The site on LuxU, a phosphorelay protein from Vibrio vulnificus, posed a problem of mixed chemistry. Its helices presented leucines, isoleucines and other nonpolar residues right beside serines and carboxylates, so a binder had to cover greasy surface while paying for any polar groups it took out of water.

The target sequence: MELLNQKKIASLTEEIGADNVPVLLEIFLSELESYLKVLCDATYSDKLVYLKDISHALKSSAASFGADALCHFAVEIDTRAKEGDALDETQDVVAMIDRLHQTQQAYLSWQANGF

The starting nanobody: EVQLVESGGGLVQPGGSLRLSCAASGFNPDLVNIIGWVRRAPGKGEELVAYINLNYGITDYADSVKGRFTISADISKNTAYLQMNSLRVEDTAVYYCAKVLMGWDGISFHWGQGTLVTVSS

Computed backbone of the complex, before any changes:
């Protein structure tokens, strides 16, 4: 599963117009940073509830942006939550932190290479 | 159909305040709903000034306006607000409201017509 689907990103550019992509990318990266800040905050008490909530949102936003690996993990968490499977703060929160960070860095690298 | 109506622009002296409004119908709880403010100064490109994610209340600001501008929303009125305090001459621009809906099957991106903010003595 790719971190960034280049074909989906190209399709997005045609769908919404090249002039709108930088604004949309800036918003998406800010969303990822916000999720990371909460999940990494040692004082936040309801991380598993937060993980469920952002996974539901990320199914849509990551799919739209071609962040396939992040989207796949968000679908997995959302499905487990809906089926009543236990989520684990030590495993699932840490895994989401890693995936968010990897995805963020991939977009920053793509942006820096003259996207 | 998404409708965007901006208001609140005008002429103000440095240090003054303005409040922009964007009536942006079309909140859809099944989608990611974003309202943003983008400004275009004469001879410059576009700058995302602030945005709010209506689903979760997530906000962010350009470094150039942090501490001076505040974005907020009233979902019951389908309206987002940009409170602009401590205005400077460099804040002079046309301010556009943008509505973004993100879903599995695509993204819609809609612009308002813009409202002019002029900061001068």
């Amino acid at each position: 599963m790719e971190l960034l689907n280049q074909k989906k990103i190209a399709s997005l550019t045609e769908e919404i117009g090249a002039d709108n992509v930088p604004v949309l990318l800036e918003i998406f990266l800010s969303e990822l940073e916000s999720y990371l800040k909460v999940l990494c905050d040692a004082t936040y008490s309801d991380k598993l509830v937060y993980l469920k909530d952002i996974s539901h949102a990320l199914k849509s936003s990551a799919a739209s942006f071609g962040a396939d690996a992040l989207c796949h993990f968000a679908v997995e968490i959302d499905t487990r939550a809906k089926e009543g499977d236990a989520l684990d703060e030590t495993q699932d929160v840490v895994a989401m932190i890693d995936r968010l960070h990897q995805t963020q860095q991939a977009y920053l690298s793509w942006q820096a290479n003259g996207f | 159909e998404v409708q965007l109506v901006e208001s609140g622009g005008g002429l103000v002296q440095p240090g003054g305040s303005l409040r922009l409004s964007c009536a942006a119908s079309g909140f859809n709880p099944d989608l990611v709903n974003i309202i943003g403010w983008v400004r275009r100064a004469p001879g410059k490109g576009e700058e995302l000034v602030a945005y709010i994610n209506l689903n979760y209340g997530i906000t962010d600001y350009a470094d150039s306006v942090k501490g001076r501008f505040t974005i907020s929303a009233d979902i019951s009125k389908n309206t987002a607000y940009l409170q602009m305090n401590s205005l400077r001459v460099e804040d002079t621009a046309v301010y556009y409201c943008a509505k973004v809906l993100m879903g599995w099957d695509g993204i819609s991106f809609h612009w308002g017509q813009g409202t002019l903010v002029t900061v001068s003595s």

All structures and binding effects here were computed rather than measured. Numbering is sequential along each chain, not an antibody scheme. Each change was made in the best design so far, called the template.

## Trial 1: Ile107 to valine

Valine in place of Ile107, in CDR3, was predicted to be neutral for binding relative to the template. Isoleucine had packed against target Leu12, Ile16, Leu24 and Ser64. The shorter valine lost Leu24 and Ser64 but kept the others, along with a backbone hydrogen bond to target Glu15, which apparently sufficed. Isoleucine stayed.

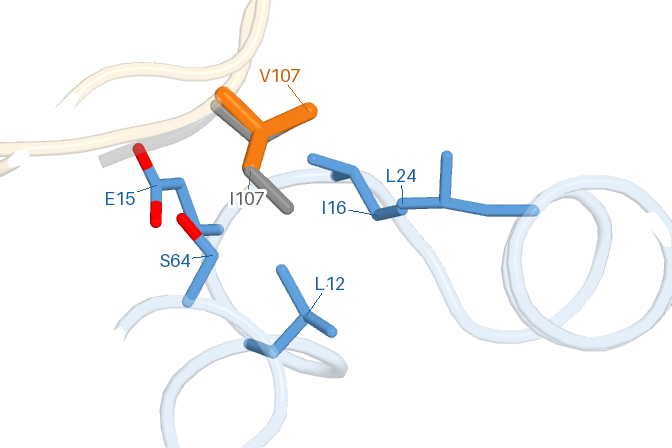
Valine (orange) in place of Ile107 (gray), with target Leu12, Glu15, Ile16, Leu24 and Ser64 in blue. Each close-up shows one of several predicted models, with close polar atoms joined by dashes; the text counts only contacts that most of the models share.

## Trial 2: Asn53 to leucine

Introduced into the template, leucine in place of Asn53 produced a large loss in predicted binding. This CDR2 asparagine had hydrogen-bonded to target Glu31, and the variant could not be placed reliably on LuxU. Leucine is similar in size but has no side-chain donor, so it may have crowded a carboxylate without offering it a partner.

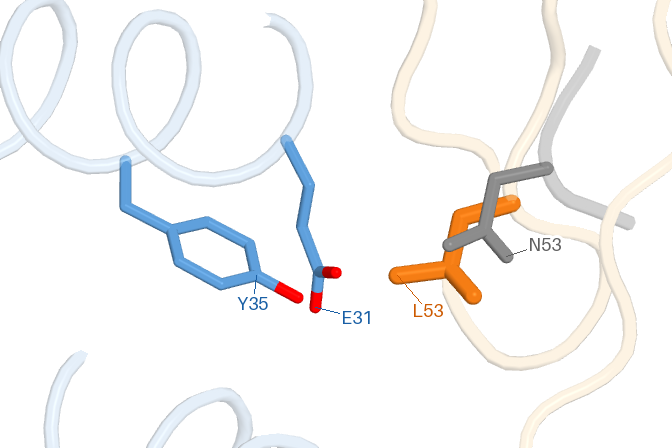
Leucine in place of Asn53, with target Glu31 and Tyr35.

## Trial 3: Asn53 to isoleucine

Isoleucine in place of Asn53 seemed, in the model, to hurt binding badly. Again no trustworthy complex emerged. With differently branched hydrocarbons faring alike, the missing amide and its bond to target Glu31 looked a likelier cause than the position of the branch.

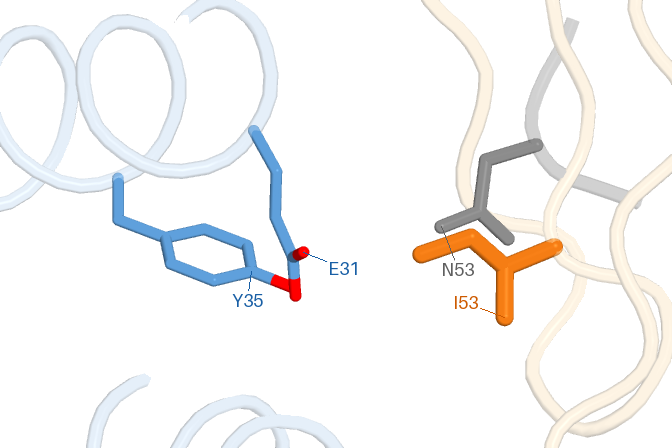
Isoleucine in place of Asn53, with target Glu31 and Tyr35.

## Trial 4: Gly103 to leucine

The change modeled here was leucine in place of Gly103, and it appeared to impair binding. The backbone of this CDR3 glycine had hydrogen-bonded to target Ser64. The variant's position was too uncertain for its contacts to be read, but a bulky side chain may have restricted a loop that relied on glycine's freedom.

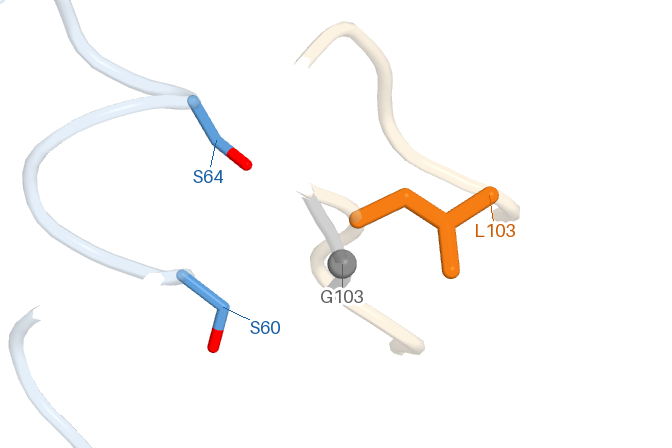
Leucine in place of Gly103, with target Ser60 and Ser64.

## Trial 5: Val32 to leucine

The variant with leucine in place of Val32 lost predicted affinity. Valine, in CDR1, had rested against target Ala57, whereas leucine gave no dependable binding geometry. Its branch sits farther from the backbone and perhaps fitted poorly there, though no contacts were available to confirm that.

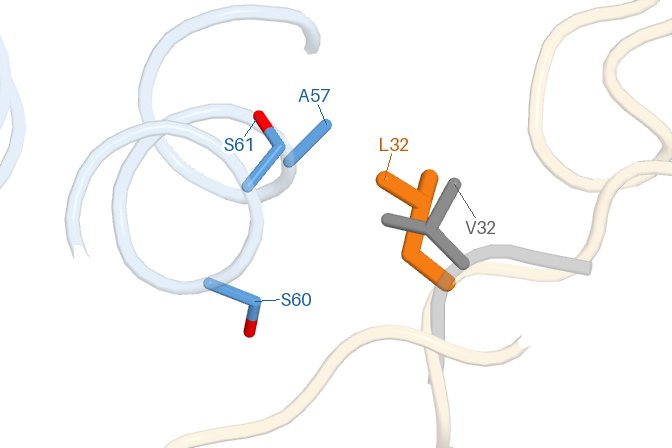
Leucine in place of Val32, with target Ala57, Ser60 and Ser61.

## Trial 6: Gly103 to histidine

Histidine in place of Gly103 was probably detrimental to predicted binding. The backbone bond to target Ser64 survived, but CDR2 contacts shifted. Binder Tyr51 left target Ile27 and rearranged its hydrogen bonds, and binder Tyr56 lost its bond to the backbone of target Asp53. Added bulk may have altered how the whole binder sat, and glycine was retained.

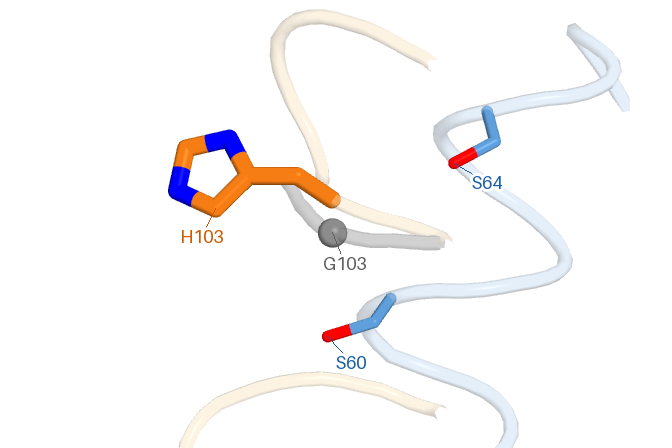
Histidine in place of Gly103, with target Ser60 and Ser64.

## Trial 7: Gly106 to lysine

Putting lysine in place of Gly106, in CDR3, produced a loss in computed binding. Like glycine, lysine only grazed target Glu15, and the opposite charges formed no salt bridge. Some packing appeared elsewhere, but binder Tyr51 lost its hydrogen bonds to target Ser30 and Glu31, and binder Asn53 lost its bond to that glutamate too. Those losses plausibly outweighed the new packing.

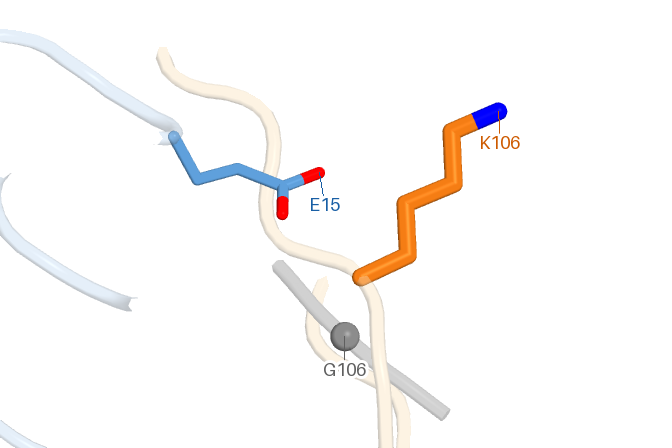
Lysine in place of Gly106, with target Glu15.

## Trial 8: Tyr56 to phenylalanine

Phenylalanine in place of Tyr56 seemed to help predicted binding greatly. The CDR2 tyrosine had lain against target Asp53 and Ala57 and hydrogen-bonded to the Asp53 backbone. Phenylalanine gave up the bond, kept that packing and also reached target Tyr35 and Ile54. Removing the hydroxyl likely let the ring settle into a more nonpolar setting. A hydrogen bond can be worth little when it merely replaces one to water and holds a side chain away from better packing. This variant became the template.

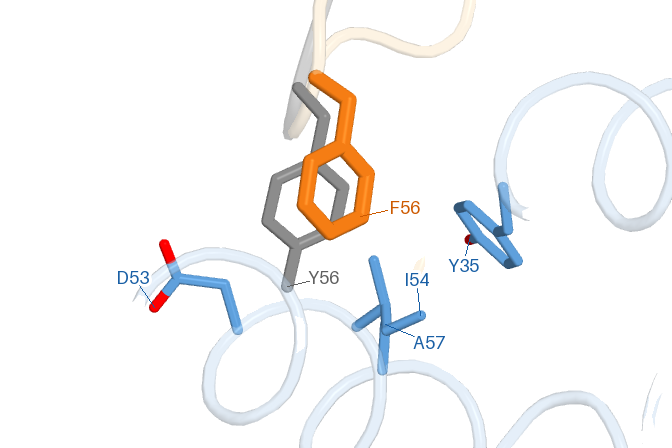
Phenylalanine in place of Tyr56, with target Tyr35, Asp53, Ile54 and Ala57.

## Trial 9: Phe109 to glutamine

Glutamine in place of Phe109 was modeled next, and it appeared to leave binding unaffected. The CDR3 ring had covered target Asn20, Val23 and Leu24, of which glutamine kept only Asn20. Binder Tyr51 also lost hydrogen bonds. New contacts may have compensated, as binder Leu48 met target Val23 and the binder Gly106 backbone bonded to target Ser64. The template kept phenylalanine.

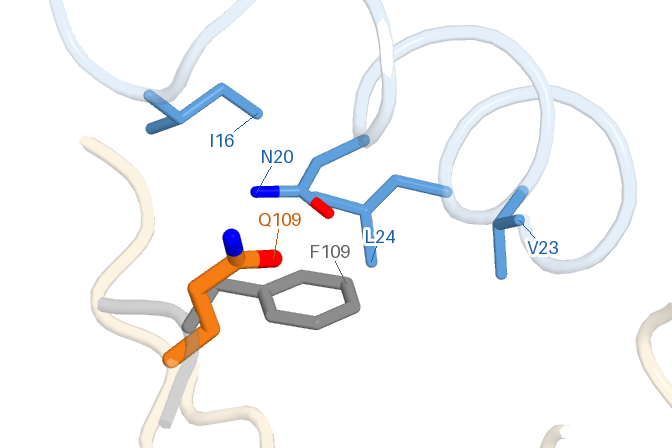
Glutamine in place of Phe109, with target Ile16, Asn20, Val23 and Leu24.

## Trial 10: Ile58 to leucine

With leucine in place of Ile58, the binder lost predicted affinity. Isoleucine, in CDR2, had touched target Glu31, Ser34 and Tyr35, while leucine reached only Ser34. Nearby, binder Phe56 also came away from target Ile54. Since leucine and isoleucine are isomers, the result pointed to shape, with a branch close to the backbone better suited to this helix.

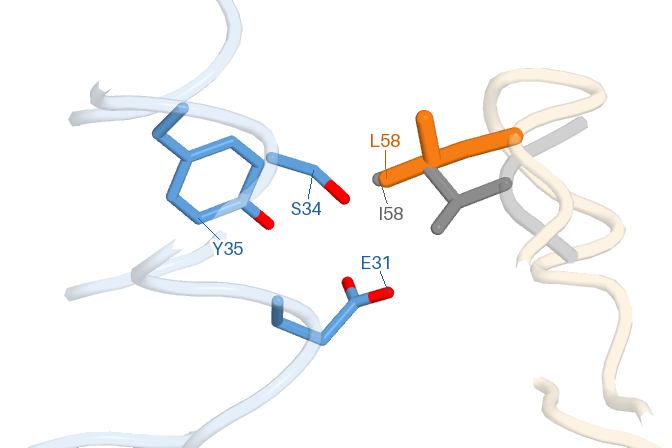
Leucine in place of Ile58, with target Glu31, Ser34 and Tyr35.

## Trial 11: Asp30 to glutamine

Relative to the template, glutamine in place of Asp30 was expected to be neutral for binding. The CDR1 aspartate had only brushed target Ser60, and glutamine found no lasting partner. Charge and length seemed to matter little at this edge of the interface, and the change was not kept.

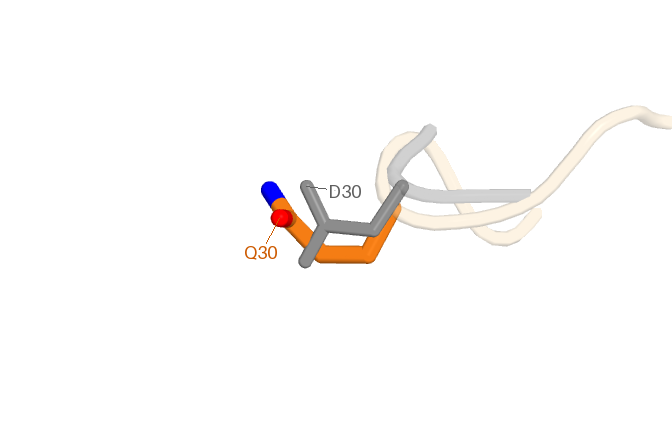
Glutamine in place of Asp30, with no target residue near enough to draw.

## Trial 12: Val32 to methionine

Methionine in place of Val32 produced no net change in computed binding. It held on to target Ala57 and added Ser61, its flexible chain perhaps fitting where leucine had not. However, binder Val100 left target Leu24, and binder Gly103 lost its bond to target Ser64. The effects apparently cancelled, and valine remained.

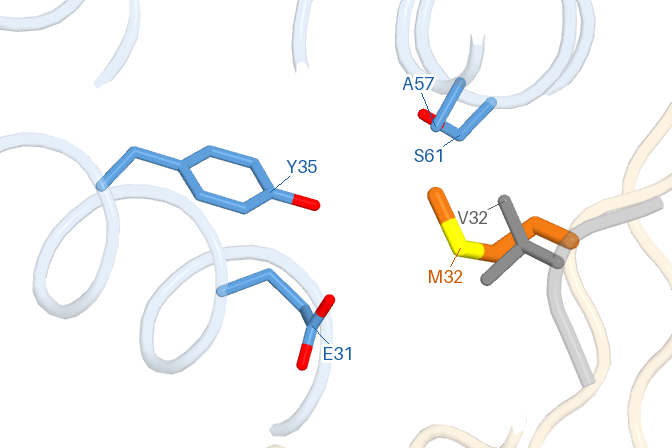
Methionine in place of Val32, with target Glu31, Tyr35, Ala57 and Ser61.

## Trial 13: Phe56 to leucine

Leucine in place of Phe56 seemed to help binding in the prediction. It retained target Tyr35, Asp53 and Ala57 but lost Ile54, so the contacts alone did not explain the gain. The position evidently needed no aromatic ring, and a smaller hydrophobic group may have sat more easily. Leu56 was carried forward.

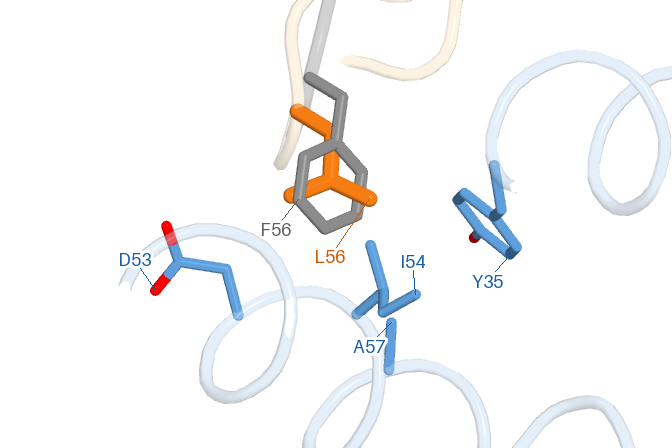
Leucine in place of Phe56, with target Tyr35, Asp53, Ile54 and Ala57.

## Trial 14: Val32 to threonine

When threonine in place of Val32 was modeled, binding appeared unaffected. Where valine had simply touched target Ala57, threonine hydrogen-bonded to that residue's backbone and to target Ser60, and leaned on Ser61. As with methionine, binder Val100 and Gly103 lost their contacts with target Leu24 and Ser64. That, and the cost of dehydrating a hydroxyl, may have offset the new bonds. Valine stayed.

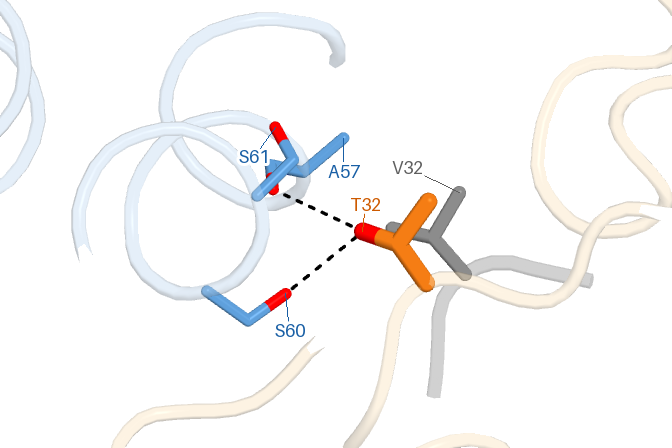
Threonine in place of Val32, with target Ala57, Ser60 and Ser61.

## Trial 15: Asn53 to tyrosine

The variant carrying tyrosine in place of Asn53 lost a great deal of predicted affinity. It yielded no credible arrangement on the target. Tyrosine can donate a hydrogen bond, but its hydroxyl sits at the far end of a large ring, probably too far out to reproduce asparagine's bond to target Glu31.

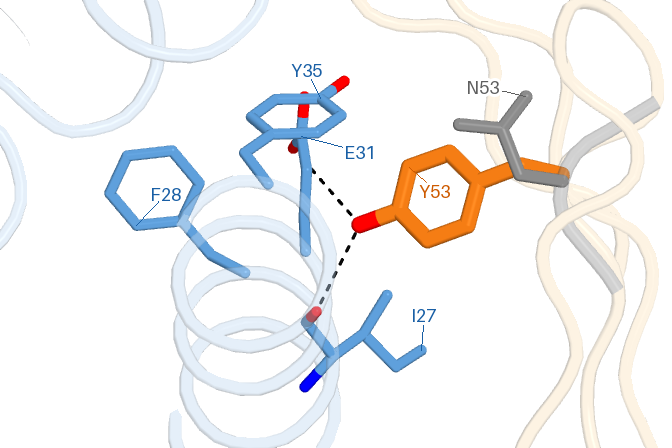
Tyrosine in place of Asn53, with target Ile27, Phe28, Glu31 and Tyr35.

## Trial 16: Trp104 to valine

Valine in place of Trp104 was predicted to be beneficial for binding. The CDR3 tryptophan had spread across target Lys59, Ala63, Cys71 and Val75, while valine only skimmed target Lys59 and Ser60. The contacts did not account for the improvement, although accommodating the large indole may have strained the fit elsewhere. Val104 joined the template.

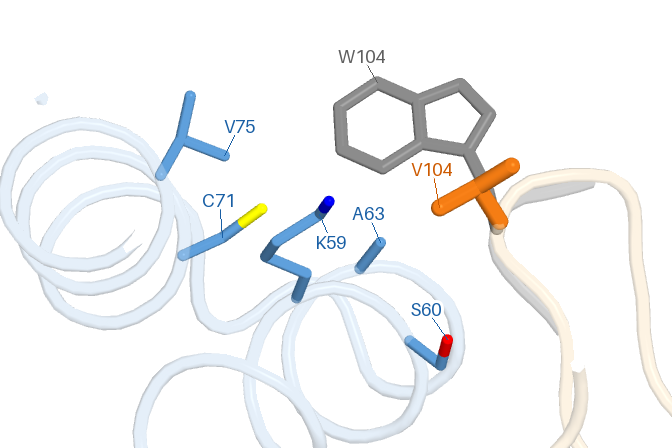
Valine in place of Trp104, with target Lys59, Ser60, Ala63, Cys71 and Val75.

## Trial 17: Leu56 to valine

Valine in place of Leu56 seemed to hurt modeled binding severely. Leucine had been seated against target Tyr35 and Asp53, which valine hardly reached. Binder Val32 and Val38 also lost their packing on target Ala57 and Val23, respectively, and binder Tyr51 lost its bond to target Glu31. Valine was presumably too short to span the gap.

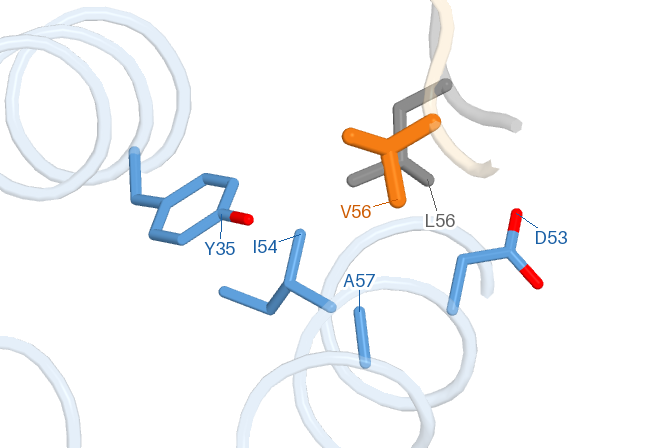
Valine in place of Leu56, with target Tyr35, Asp53, Ile54 and Ala57.

## Trial 18: Val104 to threonine

Threonine in place of Val104 seemed to hurt predicted binding. Both residues made only glancing contact with target Lys59 and Ser60, so there was no clear local explanation. Farther away, binder Val38 left target Val23, binder Asp60 stopped packing against target Ser30, and binder Tyr51 lost its bond to target Glu31. Exchanging a methyl for a hydroxyl may have shifted the loop and the binder with it. Valine was retained.

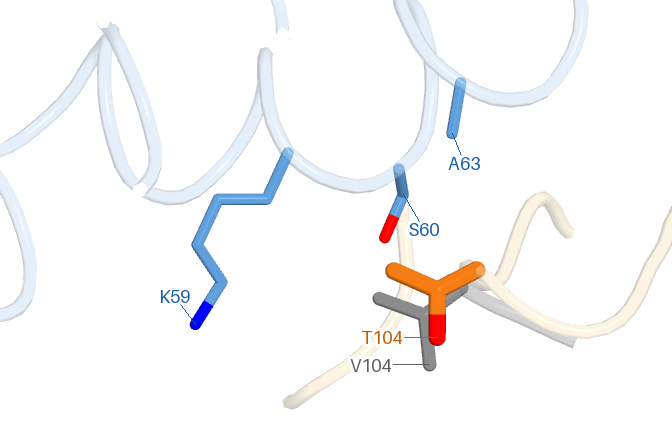
Threonine in place of Val104, with target Lys59, Ser60 and Ala63.

## The final design and what LuxU favored

The best design carried leucine in place of Tyr56 and valine in place of Trp104. It was predicted to bind far better than the start, with a confidently modeled interface.

Its sequence: EVQLVESGGGLVQPGGSLRLSCAASGFNPDLVNIIGWVRRAPGKGEELVAYINLNLGITDYADSVKGRFTISADISKNTAYLQMNSLRVEDTAVYYCAKVLMGVDGISFHWGQGTLVTVSS

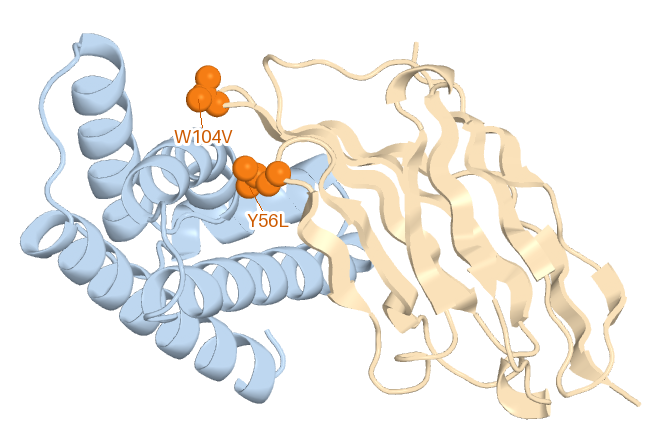
The final complex, with LuxU in pale blue, the binder in pale orange and its changed side chains, Leu56 and Val104, as orange spheres.

The predictions favored a polar center in CDR2, with binder Tyr51, Asn53 and Asp60 hydrogen-bonding to the target's Ser30 and Glu31 patch. Around it lay nonpolar packing, with binder Ile34 and Leu48 on target Ile27, and binder Val38, Val100, Ile107 and Phe109 over the surface formed by target Leu12, Val23 and Leu24. Several of these positions were never varied, so their roles rested on contacts alone.

Among the binder positions tested, the predictions favored a small amide at 53, isoleucine's shape at 58 and a compact nonpolar residue at 104. At 56 they preferred a hydrophobic side chain long enough to reach target Tyr35, with leucine the best tried. Positions 30, 107 and 109 tolerated their changes, and 32 accepted methionine or threonine but not leucine. The things to avoid were hydrophobic or bulky replacements for Asn53, large side chains at Gly103 and Gly106, shortening 56 to valine, and a hydroxyl at 56 or 104.